# Mutating a minibinder against F420H(2):quinone oxidoreductase

The target was F420H(2):quinone oxidoreductase from Burkholderiales.

Target sequence: MEDLNCIVYVSSAIRPLAVPELEALLVSARQFNDEVGVTGVLLYHDGTFFQYFEGPTEGVTQVYARIRASRSHHAIYELLNTKIKARLFPNWLMGASNVTSSLLLNLARAEWHASIQQVADLPEVPNEGLALLTSYWKSCGYGP

Starting binder sequence: GISVTLNVFKDSNGNPIAIVRVFLVDGDYYEAYIFPFRVPKDLSPEEKEELKQYAKDEVESLQ

Structure prediction before any mutation:
């Protein structure tokens, strides 16, 4: 069985991100994360990043190093870093607020909202990272 | 200028966590701070404003 890990963190964008910047972030993150077997959700609301990501420990380590080196955000605070038994997300998802002008970002957010419902119906053991993720998104005014 | 935002959410055990973000911009200069708080209960609107002011004061004291 492959050794799996998840991380949850919160951080601040350096400045409010425009729609093209968020689109570019989604595209590049999907490409890199796929290469290292990492999936999860990036949430962007009001200048704040909140992210859950999961995968093989080596892949998660590489993604986190890239996140810490990124000049797109500041003040990273880790909320969770723990081993997990199984993935929750088959893909890398993104939920961004106030992105009505972007088909790409609206589709990604719709996919994220659909995945909340699917995961909530699973009969498996609660995931601490999922609880943080869904509670945070609800605090932003979204989610079930 | 300075902006302060707050989100309160819960961990898997139902315990509240508050995140206050303080963001300063002055021309080309910027700084951002994240203040996590574990709080004993849901916060009233007045308590939310007090926590935001506390975080703002902490950042200003670093200047």

The structures and binding effects described here, however plausible, were computed rather than measured.

## The first and third strands

Mutant 1 combined T5K, in the binder's first strand, with P36V, in its third. T5 had only grazed target T48, while P36 rested on target Y77. The complex with this mutant was predicted to be tighter than the starting one, and both mutations were kept. K5 formed a salt bridge with target D46, as did binder R21, and V36 stayed on Y77. Charge pairing may have helped, as may valine's better fit to a strand, but the two effects were not separated.

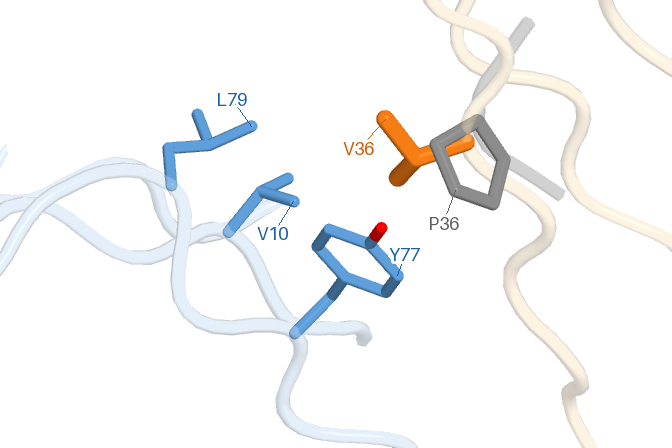
P36V beside target V10, Y77 and L79, with the old side chain gray, the new one orange and target residues blue. Each close-up shows one of several predicted models, with close polar atoms joined by dashes; the discussion ignores those that don't recur across predictions.

Mutant 2 carried F9S, replacing a first-strand ring that lay against target F50, S135 and Y136. Predicted affinity fell far below that of the best design so far, and F9 stayed. The mutant could not be placed reliably on the target. Serine was probably too small and polar to cover this largely aromatic patch.

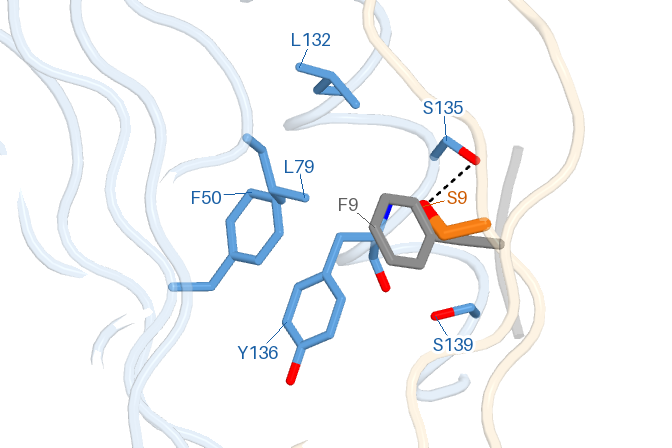
F9S among target F50, L79, L132, S135, Y136 and S139.

Mutant 3 paired N7S with K10L. Binder N7 had touched target Y136 and hydrogen-bonded to S139, while K10 bonded to target S135 through its backbone. Per the model, the pair probably left affinity about the same, and it was not adopted. S7 made no lasting contact, L10 kept the backbone bond, and binder R21 picked up contacts with target G47. A main-chain bond can survive a change of side chain, which may explain why leucine was tolerated.

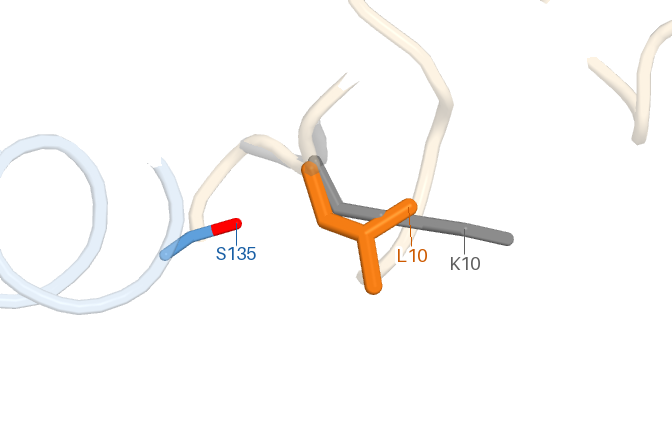
K10L next to target S135.

## Around target D46, G47 and T48

Mutant 4 joined D11S to R21K. Binder D11 had just brushed target L132. R21, on the second strand, formed a salt bridge with target D46 and hydrogen bonds to the D46 backbone and T48. The modelled complex was far weaker than that of the best design so far, and both mutations were dropped. No dependable binding geometry emerged, so the contacts could not show which mutation was responsible.

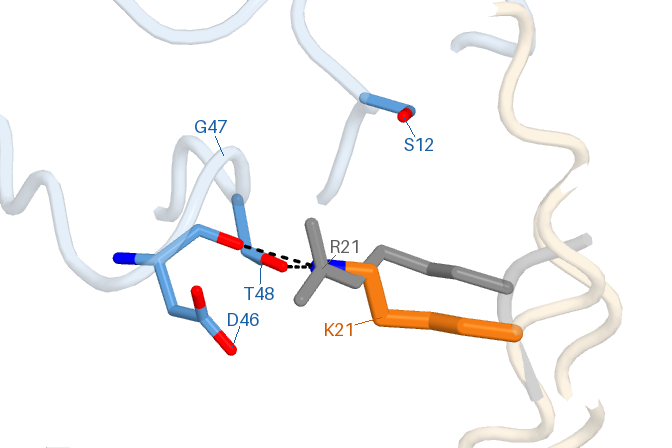
R21K near target S12, D46, G47 and T48.

Mutant 5 introduced A32Q in the third strand, where alanine had made a backbone hydrogen bond to target H74. Predicted affinity improved greatly, and this became the best design so far. Q32 lay against target S12 and hydrogen-bonded to T48 and the backbone of G47. Glutamine's length and amide group apparently let it reach polar partners that a methyl group could not, outweighing some lost packing at binder K5 and I34.

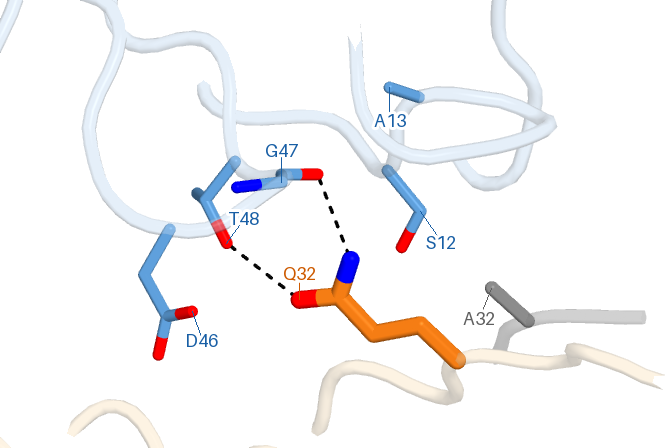
A32Q with target S12, A13, D46, G47 and T48.

Mutant 6 made R21K alone, changing the arginine that engaged target D46 and T48. According to the model, affinity probably changed little, and R21 stayed in place. K21 gave up the bonds to D46 but still leaned on T48 and gained a hydrogen bond to target Y136, while binder K5 and F23 settled against D46. One long, positive side chain seemed able to replace another. This cast suspicion on D11S in mutant 4, although that mutant had also lacked Q32.

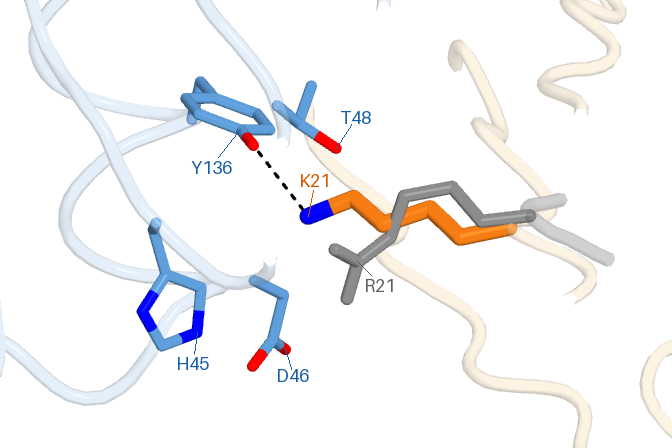
R21K with target H45, D46, T48 and Y136.

## The ends of the third strand

Mutant 7 combined Y30T and R38Y. Binder Y30 had covered the target loop of I14, R15 and P16, and R38 had hydrogen-bonded to the backbone of target L79. The mutant was predicted to bind far less tightly than the best design so far and was discarded. T30 reached only P16, Y38 scarcely met L79, and binder R21 lost its bond to the target D46 backbone. Both ends of the strand seemed to lose their grip, and either could have driven the decline.

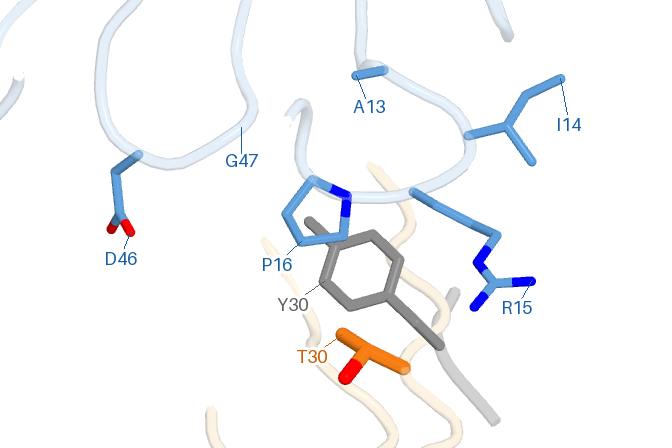
Y30T beside target A13, I14, R15, P16, D46 and G47.

## The second strand and its neighbours

Mutant 8 carried K10I and R21D. The backbone of binder K10 had bonded to target S135, and R21 had paired with target D46 and bonded to T48. Computed affinity was sharply diminished, so neither mutation was kept. I10 preserved the backbone bond, whereas D21 held only a hydrogen bond to T48. Binder N7 and Q32 also lost bonds to the target backbone. A negative charge near D46 was the likelier cause, though K10I was not tested alone.

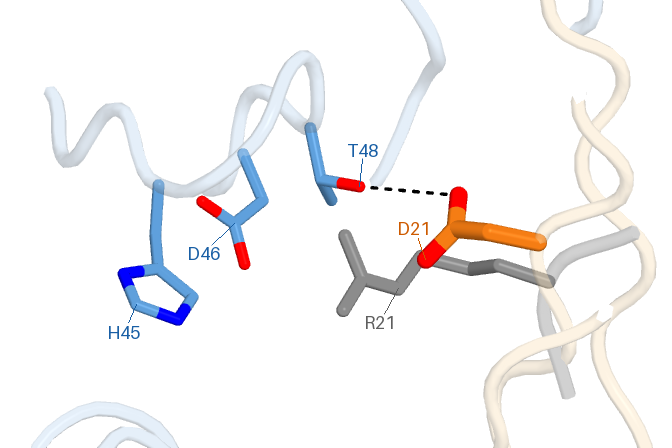
R21D near target H45, D46 and T48.

Mutant 9 made the single mutation R21F, at the same arginine facing target D46 and T48. The model indicated that this probably lowered affinity a great deal, and it was rejected. No trustworthy bound arrangement was found. Phenylalanine has neither a charge nor a side-chain hydrogen-bond donor, so bulk alone seemed a poor match for this polar site.

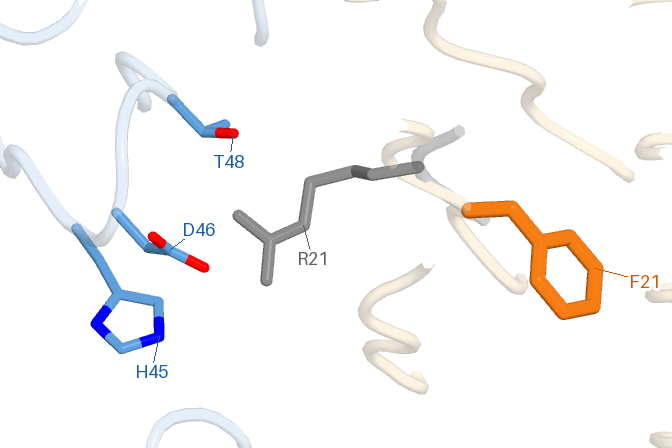
R21F laid onto the earlier design's pose, with target H45, D46 and T48.

Mutant 10 paired K5Q with V36I. Binder K5 had formed a salt bridge with target D46, and V36 had sat against target Y77. The complex was predicted to be much looser than that of the best design so far, so K5 and V36 remained. The mutant's position on the target was uncertain. Glutamine removed a positive charge and isoleucine added bulk beside Y77, and either might have been costly.

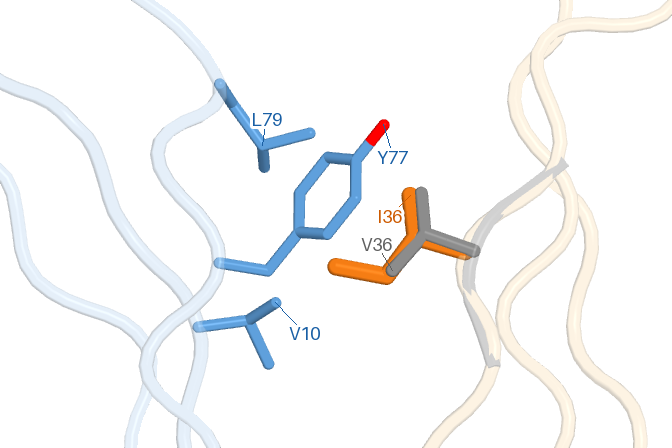
V36I laid onto the earlier design's pose, with target V10, Y77 and L79.

Mutant 11 changed two binder arginines through R21A and R38K. R21 had held target D46 and T48, and R38 had reached the backbone of target L79. Expected affinity dropped steeply, and the pair was set aside. The model settled on no convincing complex. Losing the long, positive side chain at position 21 was an explanation consistent with the earlier mutants, but R38K could have contributed.

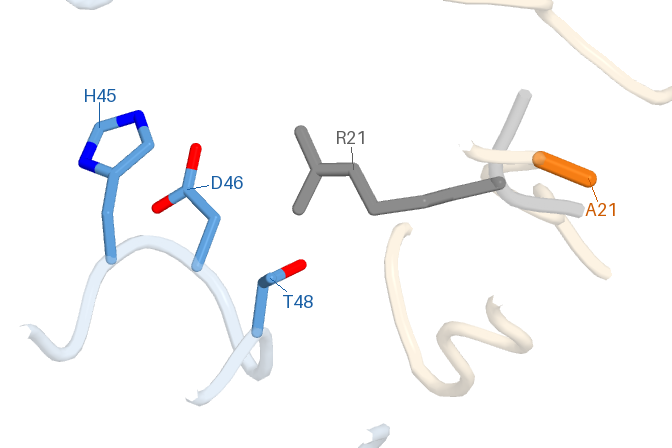
R21A near target H45, D46 and T48.

Mutant 12 combined R21K with F23Y, both on the second strand. R21 had bonded to target D46 and T48, while F23 made only glancing contact with D46. Per the model, the pair probably boosted affinity, and this became the best design so far. K21 again touched T48 and bonded to target Y136. Y23 pressed against D46 and hydrogen-bonded to its backbone, and binder Q32 gained a bond to target S12 while losing one to G47. Since R21K alone had been neutral, the tyrosine hydroxyl likely supplied the gain, at least alongside K21.

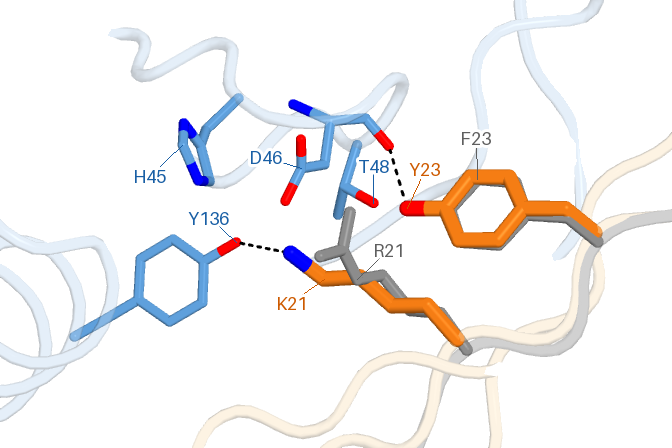
R21K and F23Y with target H45, D46, T48 and Y136.

## The target helix at S135 and strand at V10

Mutant 13 carried K10Y, at the lysine whose backbone bonded to target S135. It was predicted to bind about as tightly as the best design so far and was not carried forward. Y10 kept that bond, and binder F9 added contact with target L79. As with leucine and isoleucine, this position appeared to work through its main chain.

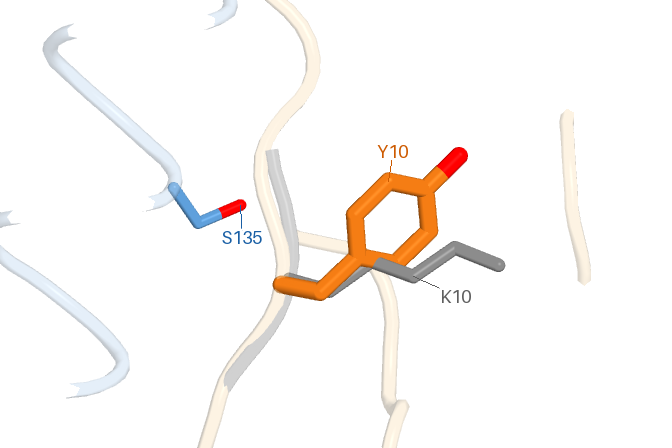
K10Y next to target S135.

Mutant 14 made K10Y together with I34M. Binder K10 had supplied the backbone bond to target S135, and I34 had nestled against target V10 and S11. Predicted affinity was diminished, and neither mutation was retained. M34 reached further, to target S12 and A75, but binder K5, N7 and I19 lost packing against target D46, Y136 and F50, respectively. With K10Y neutral by itself, methionine was the likely cause.

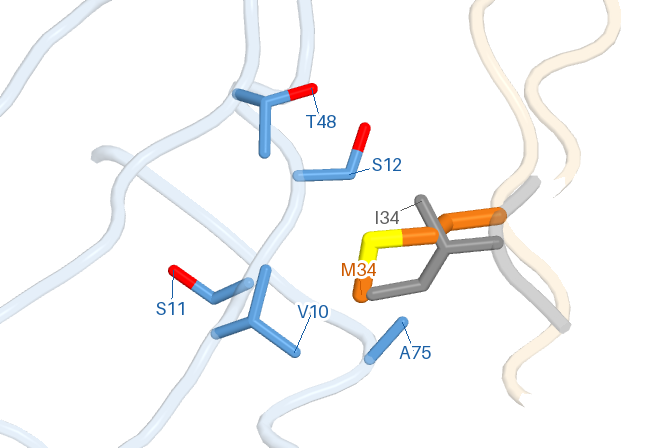
I34M among target V10, S11, S12, T48 and A75.

Mutant 15 combined N7D and F35Y. Binder N7 had lain against target Y136 and bonded to both the side chain and backbone of S139, whereas F35 had no persistent target contact. The model suggested that the pair lowered affinity, and it was dropped. D7 only skimmed target Y136, S139 and C140, and Y35 remained uninvolved. Aspartate lacks asparagine's hydrogen-bond donor, which could explain the loss, but N7S had been tolerated in mutant 3, so the new charge or F35Y may have mattered more.

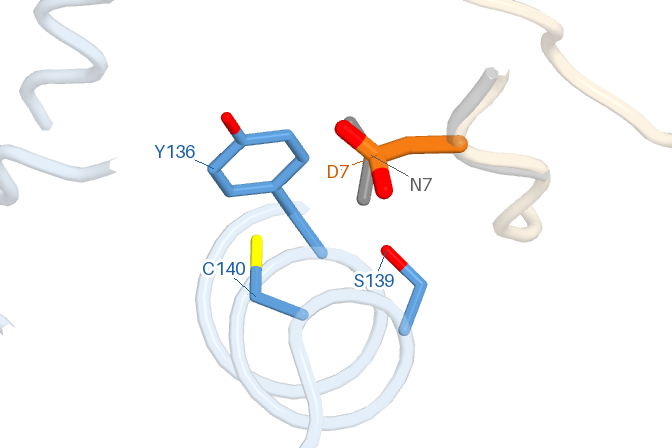
N7D beside target Y136, S139 and C140.

Mutant 16 isolated I34M, replacing the isoleucine that touched target V10 and S11. The computed complex was less tight than that of the best design so far, so I34 stayed. M34 again extended to target S12 and A75, while binder K5 and N7 again lost contacts. The longer, more flexible side chain may have shifted the binder's sheet, gaining local contact at the expense of the fit elsewhere.

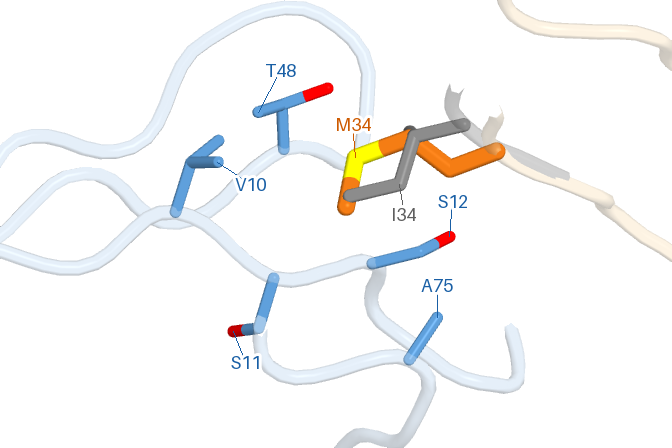
I34M with target V10, S11, S12, T48 and A75.

Mutant 17 paired V8I with F35Y. Binder V8 had lightly touched target S139, and F35 had no stable partner on the target. Predicted affinity declined, and the pair was not kept. I8 and Y35 were no more engaged than their predecessors, and binder F9 gained contact with target L79, so the contacts did not explain the result. F35Y was shared with mutant 15, making it a suspect, but it was never tested alone.

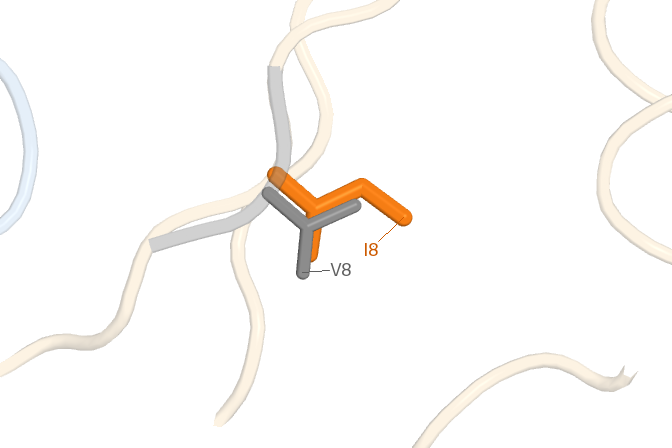
V8I, with no target residue close enough to be drawn.

## The interface as a whole

The best design overall was mutant 12, which carried T5K, R21K, F23Y, A32Q and P36V. It was predicted to bind far better than the starting design, and its interface was modelled with confidence.

Final binder sequence: GISVKLNVFKDSNGNPIAIVKVYLVDGDYYEQYIFVFRVPKDLSPEEKEELKQYAKDEVESLQ

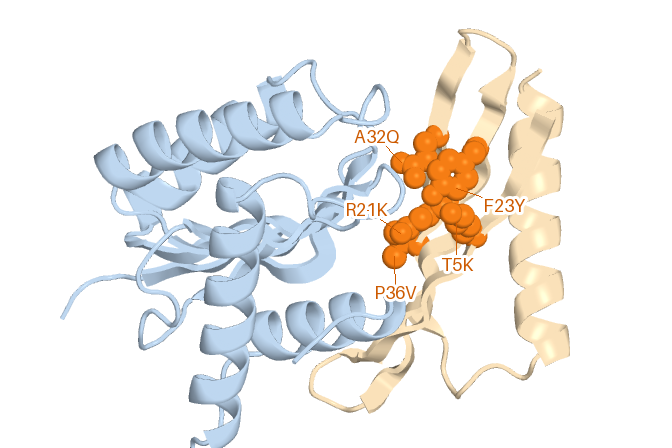
The whole final complex, with the target pale blue, the binder pale orange and side chains that differ from the start as orange spheres.

Around target D46 and T48, the predictions favored positive charge and hydrogen bonding from the binder: lysine at position 5, lysine or arginine at 21, tyrosine at 23 (tested only with K21) and glutamine at 32, which gave the largest gain. On the target's more hydrophobic surface, they favored an aromatic ring at binder position 9 against F50 and Y136, and compact, branched residues at 34 and 36 against V10 and Y77. The best design also retained Y30 on the target's I14 to P16 loop, R38 by the target L79 backbone and N7 by target S139, although these positions were changed only in pairs. Binder position 10 bonded through its backbone and appeared tolerant.

The predictions disfavored serine at binder position 9, phenylalanine at 21 and methionine at 34. Evidence from paired mutations also argued against aspartate or alanine at 21 and, less clearly, against removing the charge at 5, shrinking Y30 or introducing F35Y.